Changing a minibinder against a BFN domain-containing protein

The surface this binder covers is a largely hydrophobic stretch of helices and strands, edged by loops and charged side chains, on a BFN domain-containing protein from Sulfolobaceae. The 82-residue binder meets it with its first helix, its third helix and its C-terminal tail. Every structure here is a model, and computation rather than experiment decides whether a substitution strengthens, weakens or maintains binding.

Target sequence: MSQDNSEELIKVEKVEAFFYPIHGIPTMVLYLEDGREFKMFQIPPEIVIALNRLQEKRDYEELLRGDKRENIYDVLAFSSEIKDQLSKIINRVIINDVNEEYGVYIATVEFKFDGVIIEKQLIPSHAVFLAIVSNRPIYVKKNLVDEQEKQERKSGEDV

Starting binder: QEDKEALEDFEEEIDKILEEAGEKGFGGNYEDFVEFIEEIIEYLIELAKKGIISEKNLKAYIVAFVVLAIIDFLQNNEPYYQ

Substitutions are always in the binder. Each variant is made from and compared with the template, the best design so far, beginning with the starting binder.

What happens with K24N in helix 1, K59R in helix 3, and E78L and Y80L in the tail?

Prediction: The variant ranks level with the template and is not kept. Binder position 24 loses its salt bridge to target E70, while R59 forms one with target E81. The new L78 trades a hydrogen bond to target Y73 for contact with P44, and L80 settles against target Y102. Gains and losses may cancel.

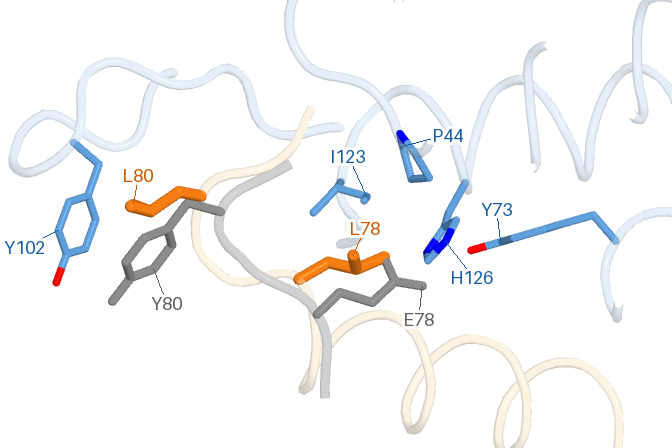
E78L and Y80L near target P44, Y73 and Y102, with old side chains gray, new ones orange and target residues blue. Here and below, any dashes link polar atoms that lie close in one sampled model; only those that persist from model to model count as bonds in the text.

How does the binder fare with E20R in helix 1, I53T in a loop, I71M in helix 3 and Q82F at the C-terminus?

Prediction: It scores below the template, which stays. Binder Q82 hydrogen-bonds to the backbone of target F41 and Y105, which a phenylalanine side chain cannot do, so this is a plausible cost. The binder's M71 swaps target L122 for Y73, T53 gains a hydrogen bond to target D114, and position 20 remains peripheral.

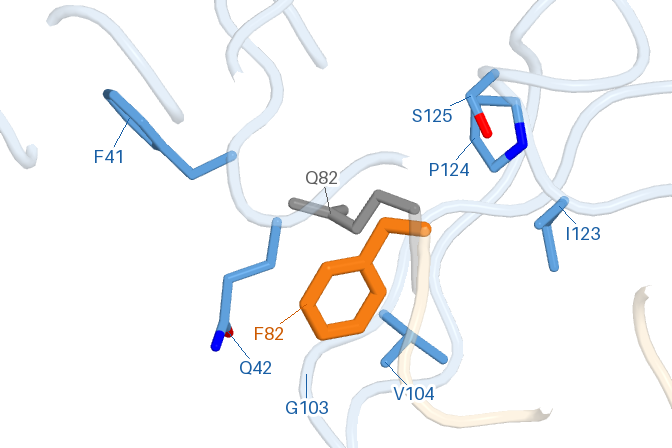
Q82F beside target F41, Q42, V104 and S125.

What follows from F10I in helix 1, S54K in the loop before helix 3, and I71L?

Prediction: Predicted affinity rises, and this becomes the template. Binder K54 rests against target D114, a suitable partner for a positive charge, where serine hardly reached. Binder L71 stays on target H126 and L130 and adds a backbone hydrogen bond to H126, while position 10 leaves target E81. No substitution can be credited individually.

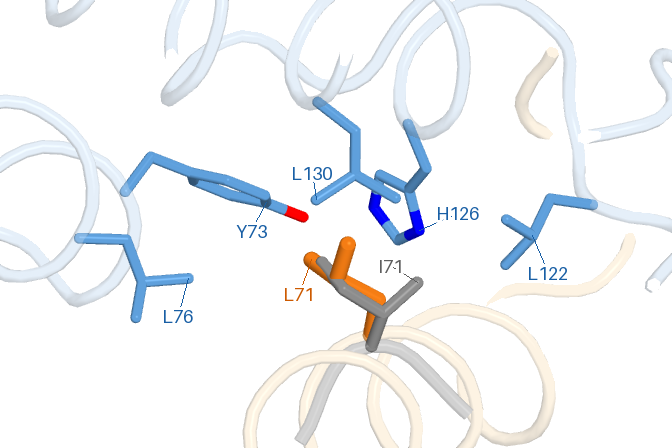
I71L among target L122, H126 and L130.

What do K59H and F65I in helix 3 do together with Y81E in the tail?

Prediction: They are predicted to be severely damaging and are dropped. Binder Y81 lies across target I43, P44 and P45; the glutamate leaves the prolines and hydrogen-bonds to target S125 and Y105 instead. Binder I65 nearly loses target F113, and H59 replaces a salt bridge to target E81 with a hydrogen bond. The new polar contacts apparently cannot offset the displaced tail and lost packing.

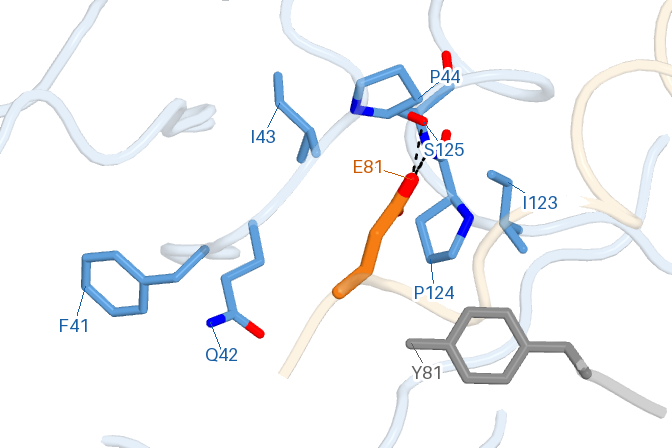
Y81E near target I43, P44 and S125, with the old binder laid onto the new pose.

What is the effect of I17L in helix 1, I52E in a loop, Q75E in helix 3 and Y80L in the tail?

Prediction: The predicted effect is positive, and all four pass into the template. Binder L17 reaches the hydrophobic target residues V75, L76 and I82, where isoleucine had no lasting contact. Binder E75 keeps the glutamine's hydrogen bond to the backbone of target I123 and adds one to H126. The binder's L80 lies on target Y102 and V104, while E52 makes no steady contact.

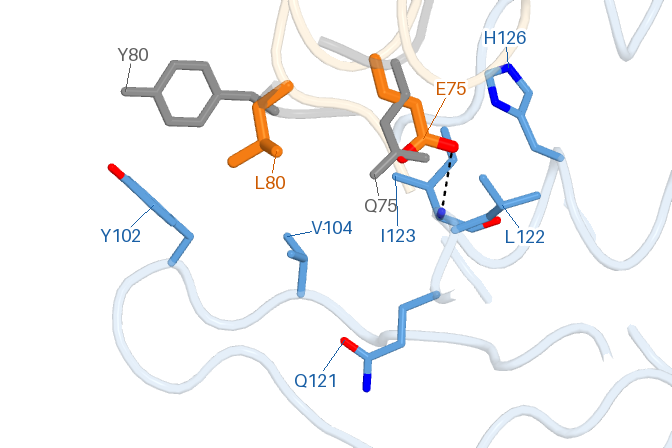
Q75E and Y80L with target Y102, V104, I123 and H126.

What if L17I alone restores the original residue in helix 1?

Prediction: The variant ranks lower, so leucine stays. Isoleucine holds target L76 but loses V75 and I82. The two side chains are isomers, which points to shape: branching next to the backbone probably suits this patch less well.

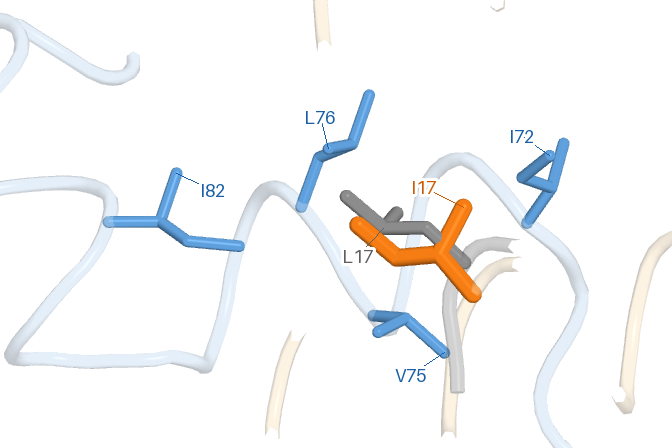
L17I facing target I72, V75, L76 and I82.

How do K16M and L17Q in helix 1 combine with Y61R and V63I in helix 3?

Prediction: Predicted affinity falls, and the template is unchanged. Binder positions 16 and 17 both lose their hold on the target, and polar glutamine seems a poor match for leucine's hydrophobic patch. Binder R61 keeps target F113 but gives up I89 and the hydrogen bonds to D114, while I63 loses target L86. Any of these losses could contribute.

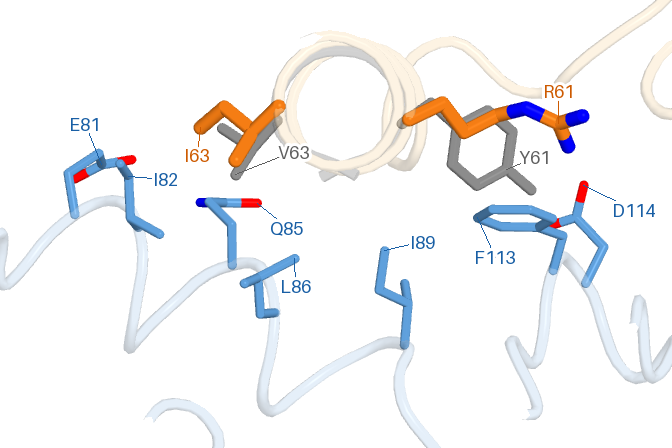
V63I and Y61R near target I82, L86, F113 and D114.

What comes of L17V in helix 1 with Y61F and E75Y in helix 3?

Prediction: This variant scores far below the template and is set aside. Binder V17 makes no steady contact, and F61 lacks the hydroxyl for bonding to target D114. The bulky Y75 turns toward target P44 and E46, abandoning the glutamate's hydrogen bonds to target I123 and H126. A new hydrogen bond to E46 does not appear to compensate.

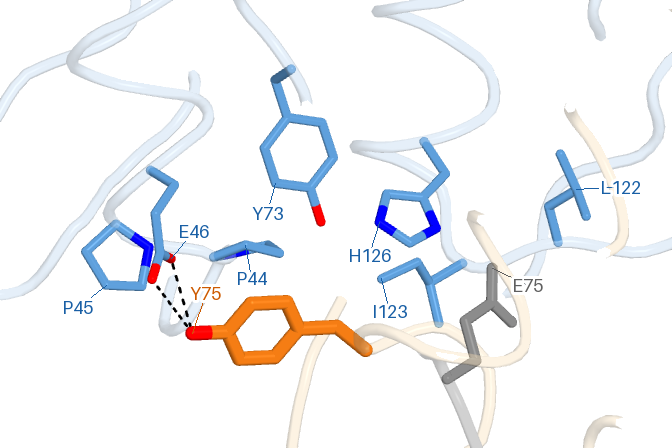
E75Y with target P44, E46, I123 and H126.

And if E75Y comes with K16Y in helix 1 and Y81H in the tail?

Prediction: The predicted effect is strongly negative, so none is carried forward. Binder Y75 touches target I123 but lacks the glutamate's hydrogen bonds. The binder's Y16 loses target V75, and H81 retains target I43 and P44 but not Q42 or P45. Two steep drops now share E75Y, which casts suspicion on it without isolating it.

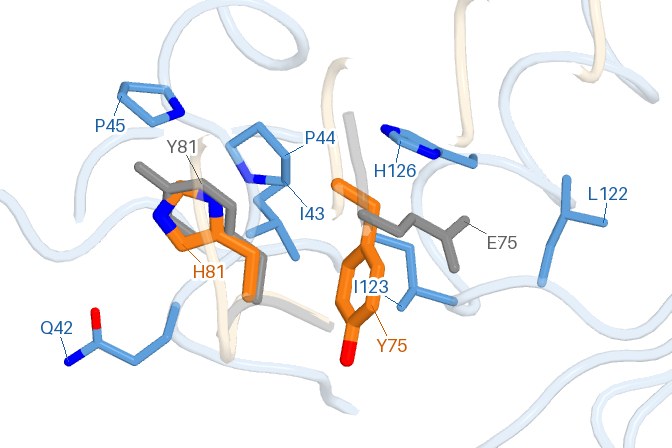
Y81H and E75Y near target I43, P44, I123 and H126.

What does Y61F do by itself in helix 3?

Prediction: It is predicted to be damaging, and tyrosine is retained. The ring still meets target F113, but contact with I89 and the hydrogen bonds to the side chain and backbone of target D114 disappear. Only a hydroxyl has been removed, so that group probably helps seat the ring at this polar edge.

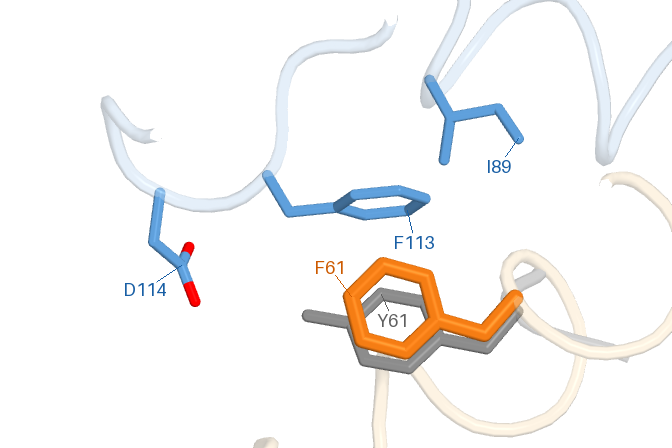
Y61F beside target I89, F113 and D114.

Where does the design stand with E20I in helix 1 and Y81K and Q82N in the tail?

Prediction: Predicted affinity is essentially unchanged, and the template stands. Binder I20 lies on target N71 and I72, as glutamate did. Binder N82 preserves the glutamine's hydrogen bonds, including those to the backbone of target F41 and Y105, so a shorter amide seems sufficient. The binder's K81 keeps only target P44, suggesting that full coverage by tyrosine is dispensable.

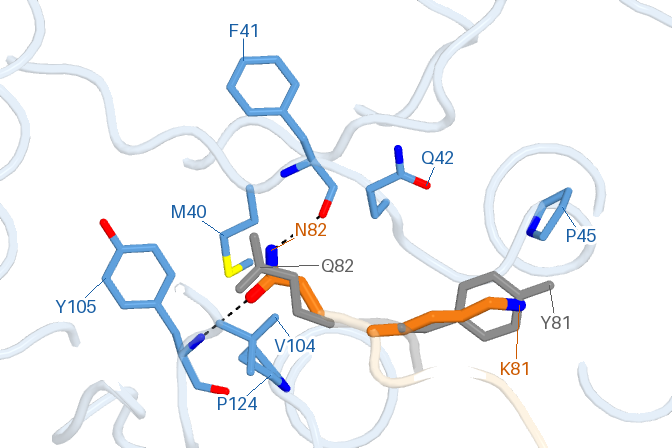
Q82N and Y81K near target F41, Q42, P45 and Y105.

What if E20I and Q82N are instead joined by A64G and L68M in helix 3?

Prediction: The combination ranks higher and becomes the template. The contacts offer little explanation. Binder I20 and N82 keep their predecessors' partners, M68 lies on target F111 and K120 as leucine did, and G64 loses most of alanine's packing on target I89, F111 and F113. Glycine might let the helix settle differently, but no variant tests it alone.

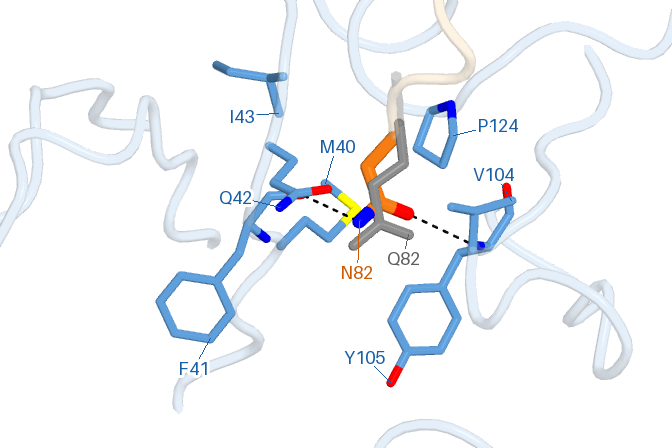
Q82N among target M40, F41, V104 and Y105.

How do Y30V and K49E in helix 2 perform alongside L74V in helix 3?

Prediction: The variant scores below the template and is discarded. Binder positions 30 and 49 have no lasting target contact before or after. Binder V74 keeps target H126 but no longer reaches I72. Shortening this side chain is the visible suspect, although effects on the binder's own fold cannot be excluded.

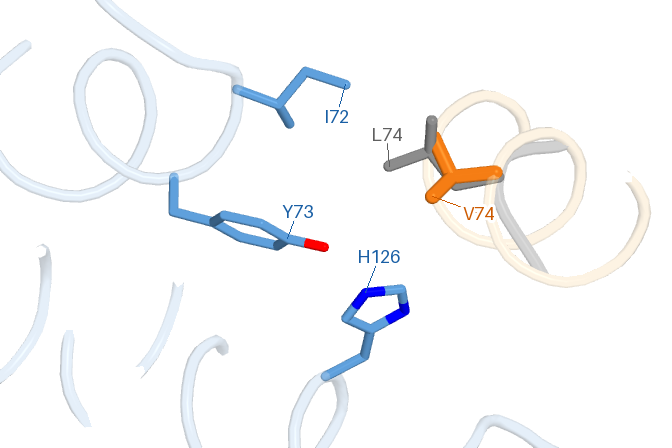
L74V near target I72, Y73 and H126.

What is the result of M68T alone, midway along helix 3?

Prediction: It is predicted to be tolerated, with no gain, so methionine remains. Threonine still touches target F111 but loses K120. A long hydrophobic side chain does not seem essential here.

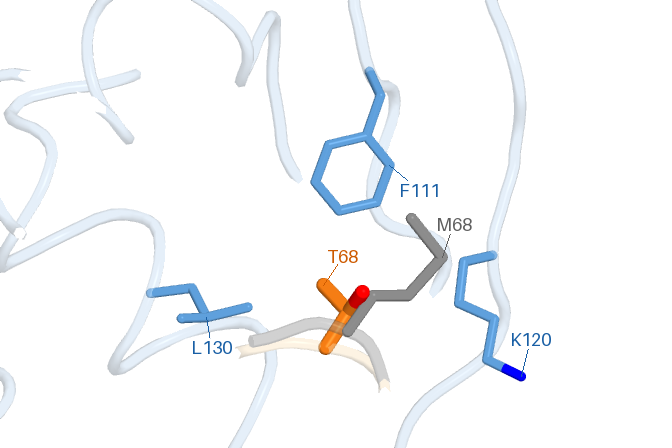
M68T beside target F111, K120 and L130.

What happens when E13F in helix 1 accompanies A60L, V63L and E75D in helix 3?

Prediction: Predicted affinity falls, and the template is kept. Binder F13 leaves target S79 and reaches V75 and L76, while binder L17 loses that same L76. Both new leucines reach target I89, though L63 loses target I82. The binder's D75 keeps the hydrogen bonds but packs less against target H126. The larger side chains may displace existing contacts, but the cause is not isolated.

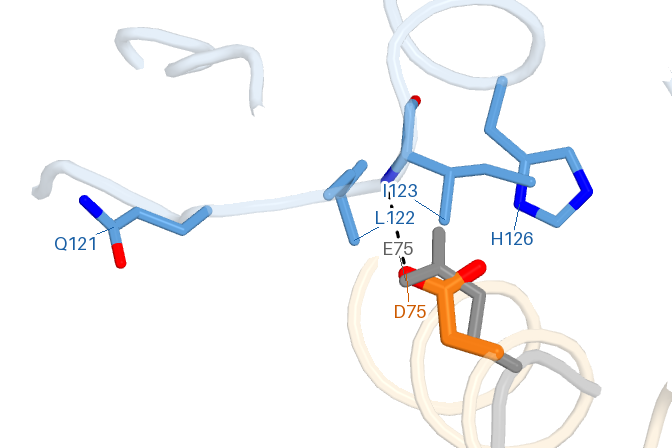
E75D with target L122, I123 and H126.

What does A21L in helix 1 change on its own?

Prediction: It is predicted to be advantageous and enters the template. Leucine only grazes target I72, just as alanine did, so direct contact does not explain the gain. Elsewhere, binder E13 gains a hydrogen bond to target S79 and binder K54 a salt bridge to target D114, which may reflect a small shift in how the helices sit.

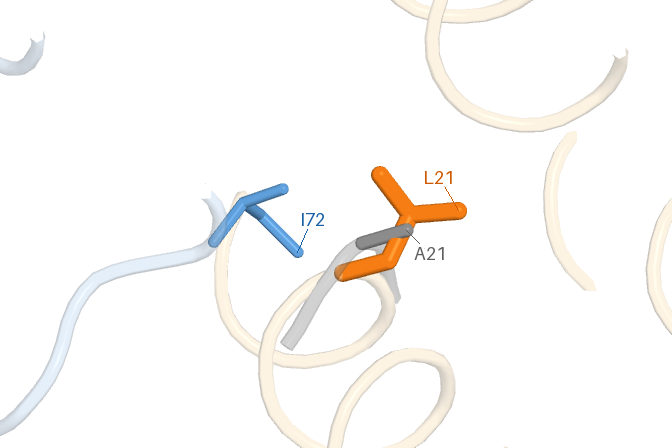
A21L next to target I72.

How does L17M in helix 1 compare with leucine?

Prediction: The two rank about equally, and leucine stays. Methionine keeps target V75 and L76 while losing I72. Together with the isoleucine result, this suggests that the patch prefers a long hydrophobic side chain with no branch next to the backbone.

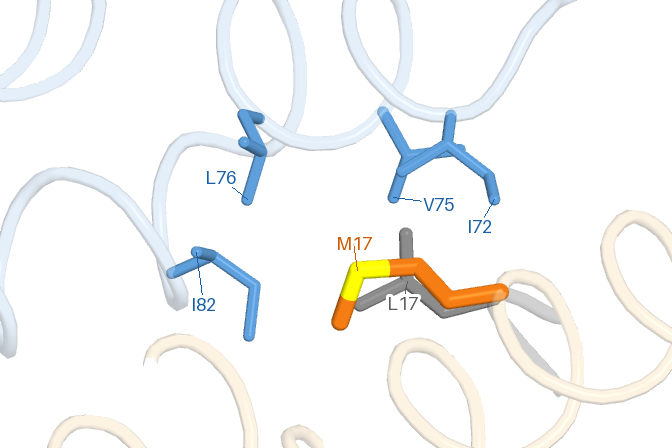
L17M facing target I72, V75, L76 and I82.

What do V66S and D72E in helix 3 bring together with Y81N in the tail?

Prediction: The predicted effect is neutral, leaving the template in place. Binder position 66 has no steady target contact in either form, and E72 preserves the aspartate's salt bridge to target K120. Binder N81 retains target Q42 and P44 but loses I43 and P45, again suggesting that an aromatic ring is optional there.

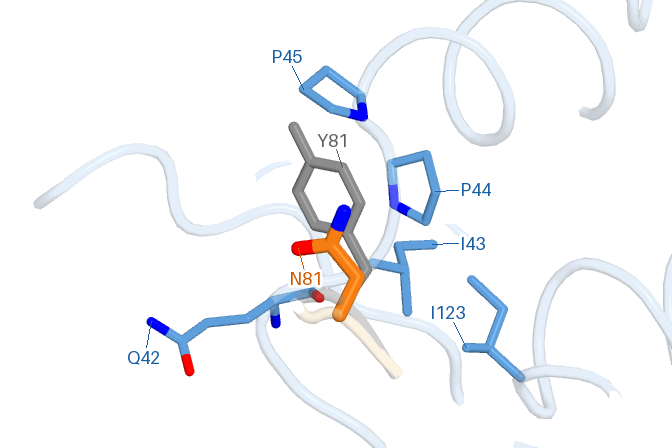
Y81N near target Q42, I43, P44 and P45.

The best design overall is the template completed by A21L. It also carries F10I, I17L, E20I, I52E, S54K, A64G, L68M, I71L, Q75E, Y80L and Q82N. It ranks far above the starting binder and its interface is modelled with confidence, though real binding remains untested.

Final binder: QEDKEALEDIEEEIDKLLEILGEKGFGGNYEDFVEFIEEIIEYLIELAKKGEIKEKNLKAYIVGFVVMAILDFLENNEPLYN

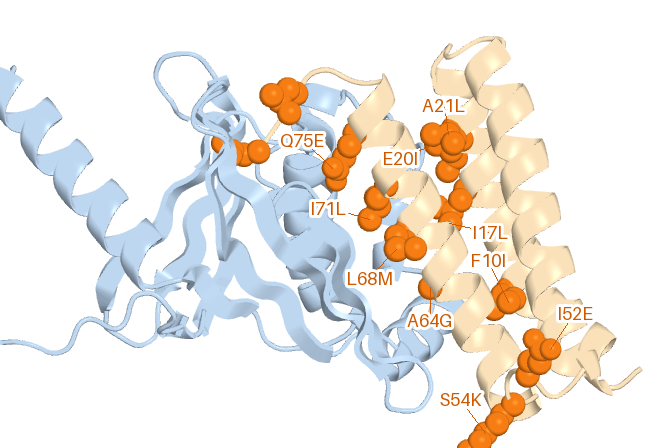
The whole final complex, with the target pale blue, the binder pale orange and side chains that differ from the start as orange spheres.

For this target, the predictions favor hydrophobic packing along two helices, with polar groups at the edges. In binder helix 1, position 17 suits leucine or methionine against target V75 and L76, and leucine outranks alanine at 21. In helix 3, binder V63, V67, L71 and L74 cover target I82, L86, L76, L130 and H126. Binder Y61 and F65 meet target F113, and tyrosine is preferred to phenylalanine at 61, although its bonds to target D114 are not seen in the final model.

The favored polar groups are glutamate at binder position 75 for target I123 and H126, an acid at 72 for target K120, lysine at 54 for target D114, and an amide at 82 for the backbone of target F41 and Y105. Binder L80 supports the tail on target Y102 and V104. Positions 68 and 81 allow some variety, with 81 accepting lysine or asparagine.

The predictions argue most directly against isoleucine at binder position 17 and phenylalanine at 61. From combined substitutions, and so with less certainty, they also discourage valine or glutamine at 17, valine at 74, tyrosine at 75, glutamate or histidine at 81, phenylalanine at 82, and larger side chains at 13, 60 and 63.